# Tuning a minibinder against the acetolactate synthase small subunit

The binder covers a patch of helix, strand and loop on the small subunit of Flavobacterium acetolactate synthase, where nonpolar surface lies among charged side chains and exposed backbone. The binder has 63 residues and meets this patch mainly with its second helix.

Target sequence: MKEQYTLTFYTEDQMGLVNKTAVIFSRRKISFESFNISLCEINSMYRFTIVVTETFETVRNLTLQIEKIIDVYKCYFSTNAEIVYTQTTLFKVLTHKVTNDSVQQLLQKHNPQYRSLERDYTIFEVTAQETEIDSLAKSLIENGLIELIKSPRIALIKSGKGLRDDFEDL

Starting binder: GIKFTEEDRKNPYDLAYLLMAAFFYAQNLLGEKLTKEEAEAFVEEAQEKGISPEELAEELAAQ

A model of the two together, with the target as the first chain:
């Protein structure tokens, strides 16, 4: 049975791992839903966060293959229950539509942060669960939505054996 | 792109803009999330004082 998993790994060689990861995913015919690379809390260390929907066995084997790459320090995968995760989205909406009662009632449920105000359009940010963002986007399509951009997923594992315990031996 | 009609430009986009300015500046200068009713009151207060919603938020932030 396919489930959503978040893969996490770390490397100092971001460009090398981007190439190698792309080859692995392509050869295994695995699509990703989200792909994030950013510097982490350790100097010069890049954290990869990749979201896939696959079987446990497929994800386990993928994780093991990535872990064997020389420049990969750690590689693990997590279920949604094992992580805290979120997504940020910027919405651009017609300014005269955003003030409508129905839109304001909708927006107040999502704690928007207004980022830009122009006479023709307003840009606001919502950081929330991915399903909440999708529901909001769907509701805004008929209410003046001009465009949006979603971030990739960011995620931290819930266990007390987080990155600090692992990285003290590096 | 969205197109604006001539009636959009003559009609109360100024009111919509003023309401969004109340939401925007109350959030960014005062740290306050307004309901629509509160935003309307904010705009009315600004109009009574002859100032913009931005200017009203700046005055309130300075207190």
């Amino acid at each position: 049975m396919k489930e959503q998993y978040t893969l996490t790994f770390y490397t100092e060689d971001q460009m090398g791992l981007v190439n190698k990861t792309a080859v692995i995913f392509s050869r295994r015919k695995i699509s990703f839903e989200s792909f994030n690379i950013s510097l982490c809390e350790i100097n010069s260390m890049y954290r990869f966060t990749i979201v896939v929907t696959e079987t446990f066995e497929t994800v386990r084997n993928l994780t093991l293959q990535i872990e064997k790459i020389i420049d990969v320090y750690k590689c693990y995968f997590s279920t949604n229950a094992e992580i805290v995760y979120t997504q940020t989205t910027l919405f651009k909406v017609l300014t005269h539509k955003v003030t409508n009662d129905s839109v304001q009632q909708l927006l107040q449920k999502h704690n928007p942060q207004y980022r830009s105000l122009e006479r023709d359009y307003t840009i606001f940010e919502v950081t929330a669960q991915e399903t909440e963002i999708d529901s909001l986007a769907k509701s805004l399509i008929e209410n003046g939505l001009i465009e949006l951009i979603k971030s990739p997923r960011i995620a931290l594992i819930k266990s007390g054996k987080g990155l600090r315990d692992d990285f003290e031996d590096l | 792109g969205i197109k604006f009609t001539e009636e959009d430009r003559k009609n109360p986009y100024d009111l919509a803009y003023l309401l969004m300015a109340a939401f925007f500046y109350a959030q960014n200068l005062l740290g306050e999330k307004l309901t629509k009713e509160e935003a309307e009151a904010f705009v009315e207060e600004a109009q009574e004082k002859g100032i913009s919603p931005e200017e009203l938020a700046e005055e309130l932030a300075a207190q």

The patch runs from target Thr95 to Thr122, so all lower residue numbers here belong to the binder. Structures and outcomes alike are computed, not measured, and real binding may differ. Each variant is built on and compared with the incumbent, the best design so far.

## 1. Methionine 20 to arginine

Binder Met20, in the second helix, nestles among target Thr95, Val98, Thr99 and Tyr114. In the modelled complex, arginine is a strongly affinity-reducing change. The binder can no longer be placed reliably, plausibly because a charge is costly to bury here. Met20 stays.

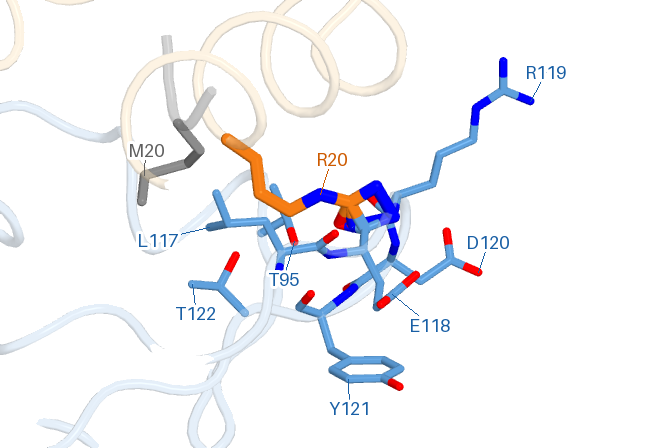
Methionine 20 to arginine near target Thr95, Leu117 and Thr122, with the old side chain gray, the new one orange and target residues blue. Each close-up shows one of several predicted models, with close polar atoms joined by dashes; the text goes by what most predictions agree on, which may be fewer bonds.

## 2. Leucine 34 to arginine and lysine 36 to arginine

Binder Leu34, in a loop, hydrogen-bonds through its backbone to target Gln108. Lys36, in the third helix, bonds to the target's Thr99 backbone and lies against Asp101 in a salt bridge. Predicted affinity is essentially unaltered, and neither edit is kept.

Both hydrogen bonds survive, but the Asp101 contacts go. Binder Met20 gains target Leu117 and Thr122, while Phe23 loses Tyr114, so gains and losses may cancel.

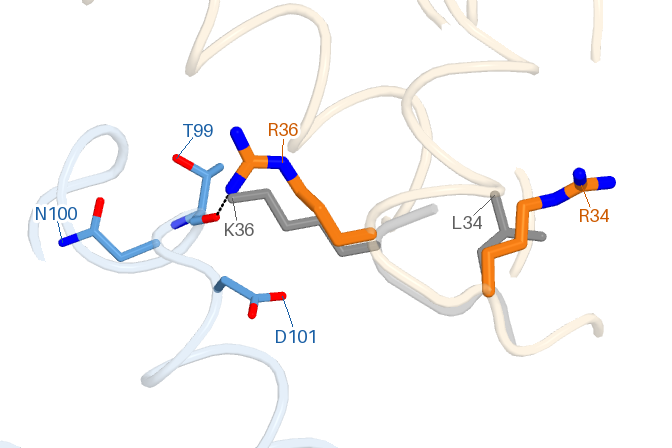
Leucine 34 and lysine 36 to arginine, with target Thr99, Asn100 and Asp101.

## 3. Methionine 20 to leucine

Leucine replaces the binder methionine lying between the target's helix and Tyr114. Calculations indicate that this strongly disfavors complex formation, so Met20 remains. No dependable arrangement emerges. Being nonpolar is apparently not enough, and the site may need methionine's flexible, unbranched shape.

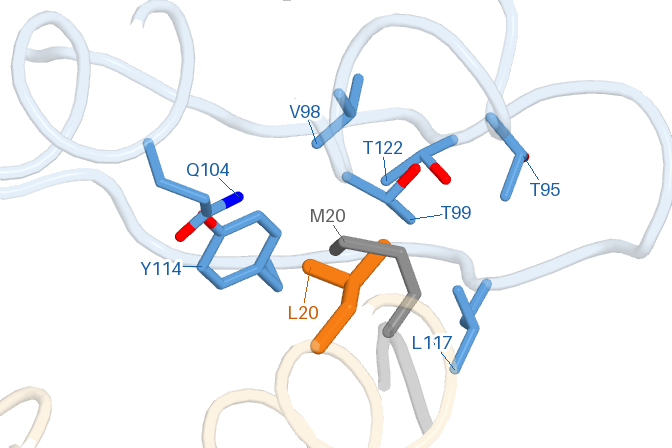
Methionine 20 to leucine among target Thr95, Val98, Thr99 and Tyr114.

## 4. Phenylalanine 4 to tyrosine and methionine 20 to glutamine

Binder Phe4 sits in a loop without lasting target contact, whereas Met20 is central to the interface. With both edits, predicted binding weakens, and the incumbent stands. The variant's placement is uncertain. Glutamine's polar amide probably suits the site poorly, though the two edits cannot be separated.

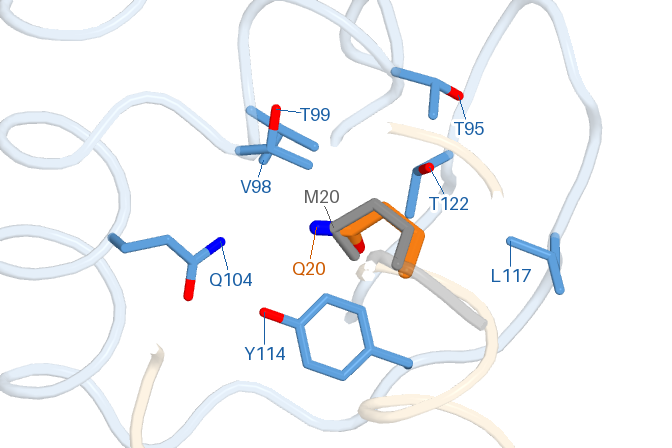
Methionine 20 to glutamine among target Thr95, Val98, Thr99 and Tyr114.

## 5. Glutamine 27 to methionine

Binder Gln27, in the second helix, rests against target Gln113 and Tyr114 and hydrogen-bonds to the latter's backbone. Swap in methionine and the binder is expected to bind much like the incumbent, which stays. The packing persists without the bond, perhaps offset by methionine's easier burial.

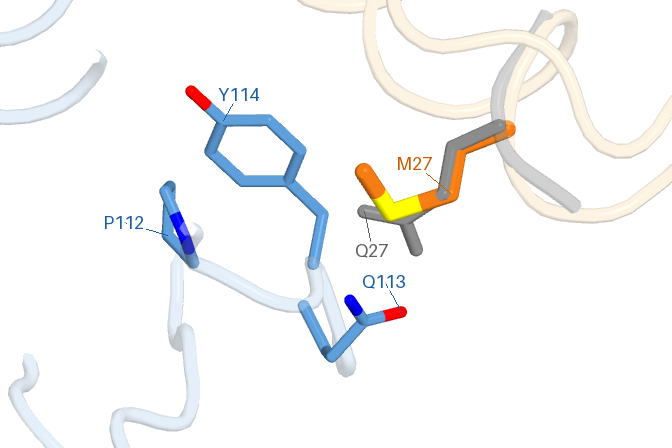
Glutamine 27 to methionine beside target Pro112, Gln113 and Tyr114.

## 6. Leucine 34 to tyrosine

Binder Leu34 holds target Gln108 through its backbone. Benchmarked against the incumbent, the tyrosine variant ranks lower for predicted binding and is dropped. Tyr34 only grazes Gln108, without the hydrogen bond. Since arginine preserves that bond, the bulky ring may be shifting the loop.

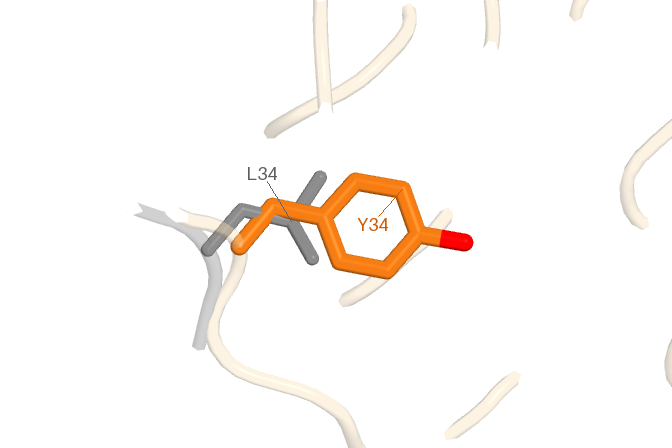
Leucine 34 to tyrosine, with no target residue close enough to draw.

## 7. Serine 52 to threonine

Binder Ser52 occupies a loop with no consistent target contact. In the modelled complex, threonine is an affinity-neutral change and is not kept. It finds no partner either, which probably explains why an extra methyl group matters little.

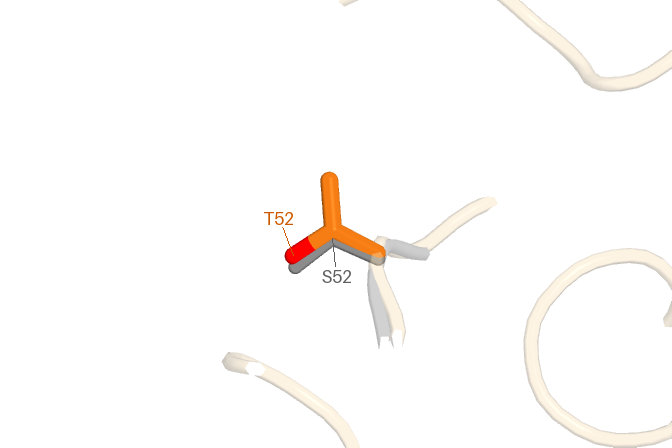
Serine 52 to threonine, with no target residue in drawing range.

## 8. Phenylalanine 23 to isoleucine

Binder Phe23, in the second helix, leans on target Gln104 and Tyr114. Predicted affinity is improved, and this variant becomes the incumbent. Ile23 keeps only Tyr114, and binder Leu19 eases away from target Thr99. These lost contacts do not explain the gain, though a side chain without a ring may fit more comfortably.

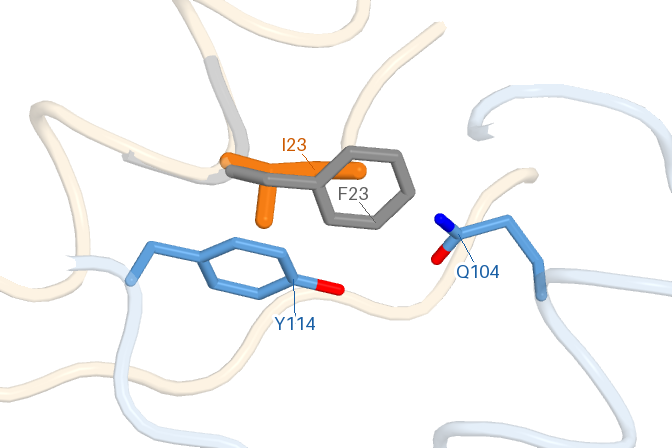
Phenylalanine 23 to isoleucine beside target Gln104 and Tyr114.

## 9. Leucine 18 to phenylalanine

Binder Leu18 lies in the second helix but has no regular target partner. Calculations indicate that phenylalanine favors complex formation, and it is carried forward. The ring merely brushes target Arg119, while binder Lys33 now meets target Gln108 and bonds to its backbone. The benefit may be indirect, through how the helix sits.

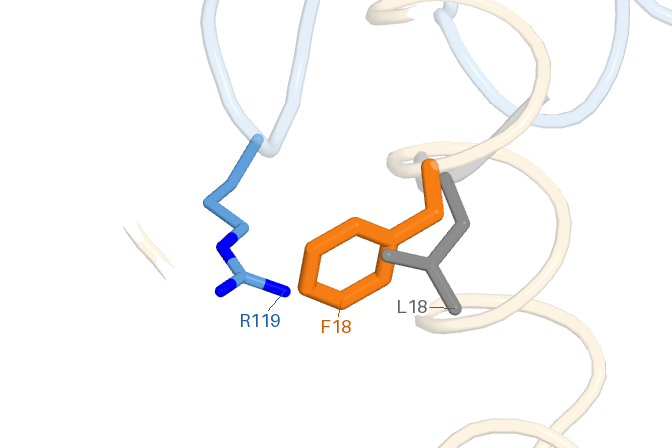
Leucine 18 to phenylalanine near target Arg119.

## 10. Tyrosine 17 to phenylalanine

Binder Tyr17, in the second helix, lies across target Leu117, Glu118 and Arg119. With phenylalanine, predicted binding holds steady, and Tyr17 stays. The ring keeps the same partners, suggesting that the hydroxyl is dispensable. Binder Lys33 loses target Gln108 at no evident cost.

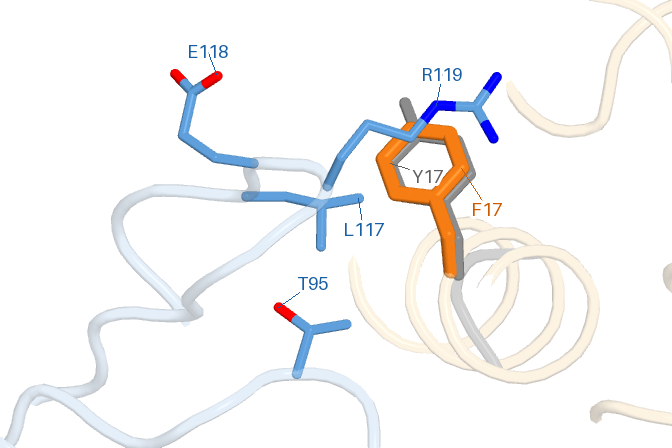
Tyrosine 17 to phenylalanine beside target Leu117, Glu118 and Arg119.

## 11. Isoleucine 2 to glutamate

Binder Ile2, in the opening loop, makes only glancing contact with target Arg119. Swap in glutamate and the design is predicted to be a stronger binder, becoming the incumbent. Glu2 forms a salt bridge with Arg119, which also pairs with binder Asp14. Matching charges likely explain the gain, which comes although Lys33 loses target Gln108.

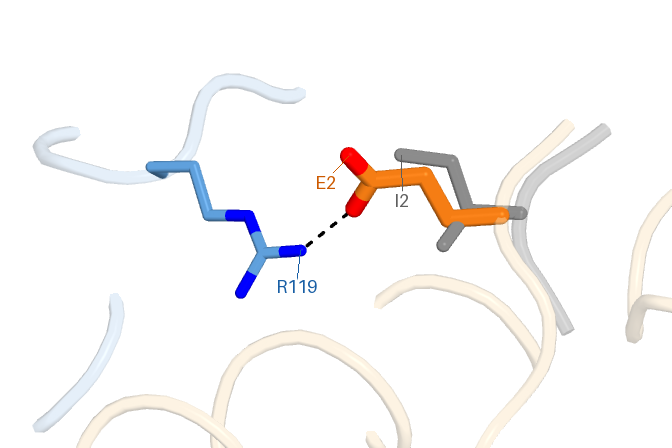
Isoleucine 2 to glutamate near target Arg119.

## 12. Glutamine 47 to serine

Binder Gln47, in the third helix, has no persistent target contact. Against the incumbent, the serine variant ranks about equally for computed binding and is set aside. Ser47 also stays off the interface. Elsewhere, binder Gln27 trades packing against target Tyr114 for a bond to the Pro112 backbone, apparently an even exchange.

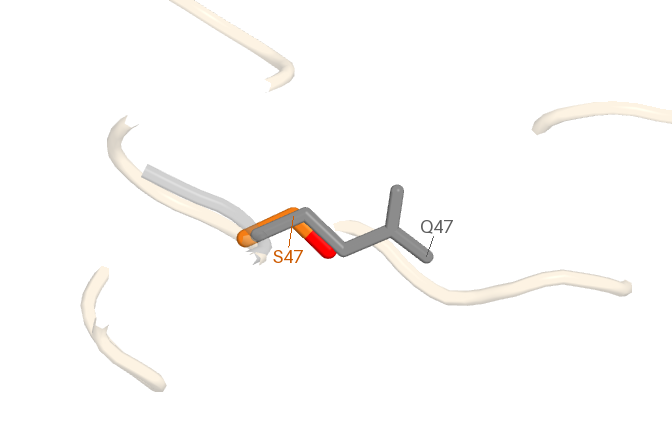
Glutamine 47 to serine, with no target residue near enough to show.

## 13. Glutamine 27 to tyrosine

Binder Gln27 touches target Gln113 and Tyr114 and bonds to the Tyr114 backbone. In the modelled complex, tyrosine is a sharply affinity-reducing change, so Gln27 remains. Tyr27 keeps both neighbors but loses the bond, and binder Lys36 loses its bond to target Thr99, although Met20 gains Leu117. Methionine manages without the Tyr114 bond, so ring bulk is the likelier problem.

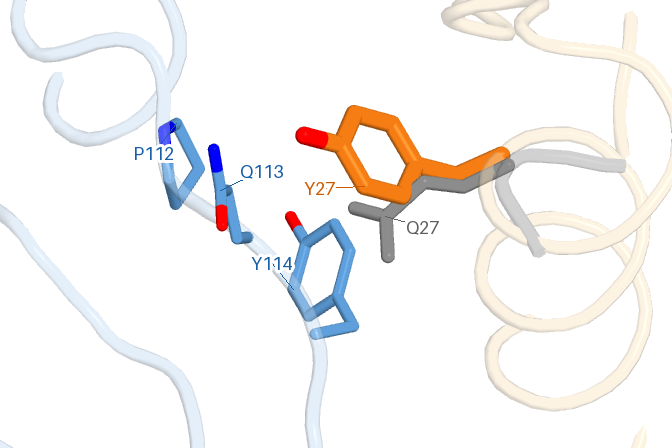
Glutamine 27 to tyrosine beside target Pro112, Gln113 and Tyr114.

## 14. Tyrosine 17 to glutamine

The ring of binder Tyr17 covers target Leu117 through Arg119. Predicted affinity is severely compromised by glutamine, and the incumbent stands. Gln17 touches Arg119 and bonds to its backbone, but leaves Leu117 and Glu118. Binder Glu2 loses its salt bridge, while Lys36 gains packing against target Asp101. A new hydrogen bond seemingly cannot replace a broad aromatic face.

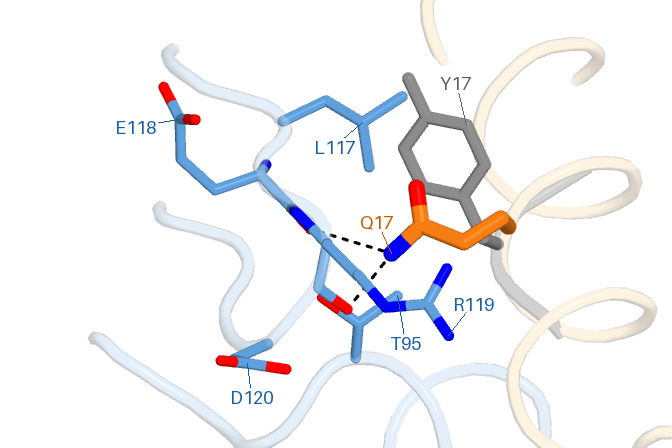
Tyrosine 17 to glutamine near target Leu117, Glu118 and Arg119.

## 15. Leucine 19 to isoleucine and isoleucine 23 to methionine

In the binder's second helix, Leu19 skims target Thr99 and Ile23 rests on Tyr114. With both edits, predicted binding improves, and both are carried forward. Ile19 settles against Thr99, and Met23 reaches Gln104 as well as Tyr114, though binder Asn28 loses its bond to the Tyr114 backbone. Fuller packing probably helps, but neither edit can be credited alone.

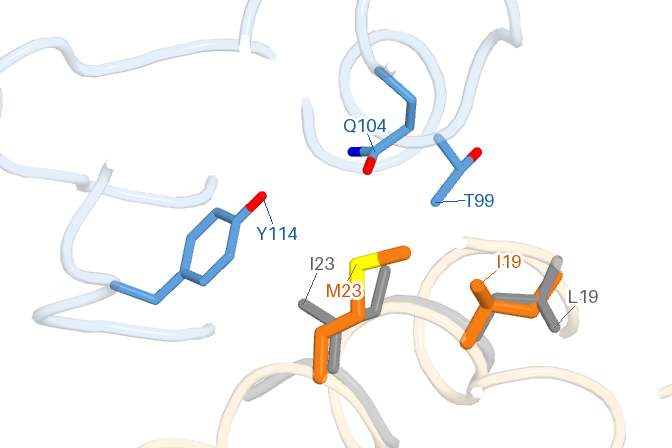
Leucine 19 to isoleucine and isoleucine 23 to methionine, with target Thr99, Gln104 and Tyr114.

## 16. Glutamine 27 to valine and lysine 36 to histidine

Binder Gln27 and Lys36 bond to the target backbone at Tyr114 and Thr99 respectively, and Lys36 pairs with Asp101. Swap in valine and histidine and the binder is expected to be far weaker, so neither is kept.

Val27 touches only Tyr114 and His36 only Thr99, without those polar links. Binder Ala16 loses target Thr99 and Met23 loses Tyr114, while Met20, Asn28 and Lys33 gain contacts. Shorter reach may be responsible, at either position or both.

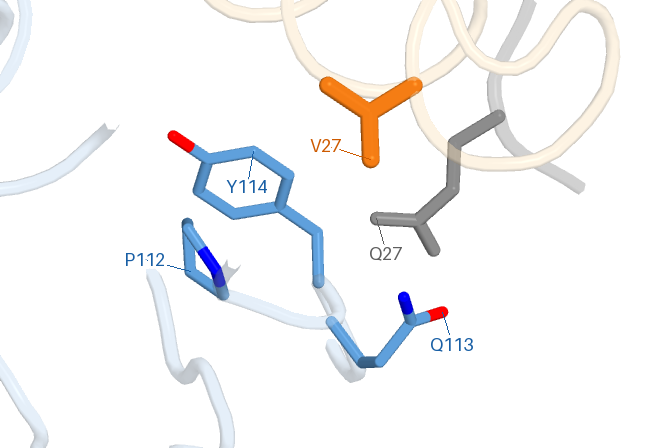
Glutamine 27 to valine near target Pro112, Gln113 and Tyr114.

## What this target wants from a binder

The overall best is variant 15, which ranks far above the start for predicted binding. It carries Glu2, Phe18, Ile19 and Met23, and its interface is modelled with confidence.

Final binder: GEKFTEEDRKNPYDLAYFIMAAMFYAQNLLGEKLTKEEAEAFVEEAQEKGISPEELAEELAAQ

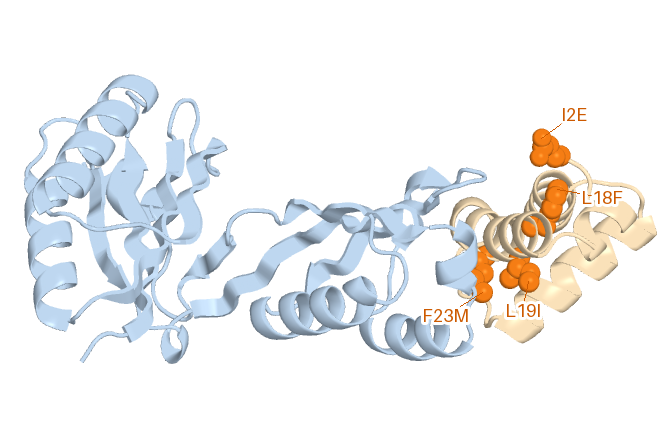
The final complex, with the target pale blue, the binder pale orange and side chains that differ from the start as orange spheres.

The predictions favor a largely nonpolar helix face. Binder Met20 sits between the target's helix and Tyr114, an aromatic ring at 17 covers Leu117 through Arg119, and Ile19 and Met23 meet Thr99, Gln104 and Tyr114. Binder Phe24, never varied, spans target Tyr114 through Leu117, and Phe18 seems to help indirectly.

Around this core, they favor acidic side chains near target Arg119 and a long, slender glutamine or methionine at binder position 27. Keeping the hydrogen bonds from positions 34 and 36 to target Gln108 and Thr99 also appears useful. They argue against charge, branching or probably polarity at 20, losing the ring at 17, tyrosine at 27 or 34, and shortening 27 and 36 together.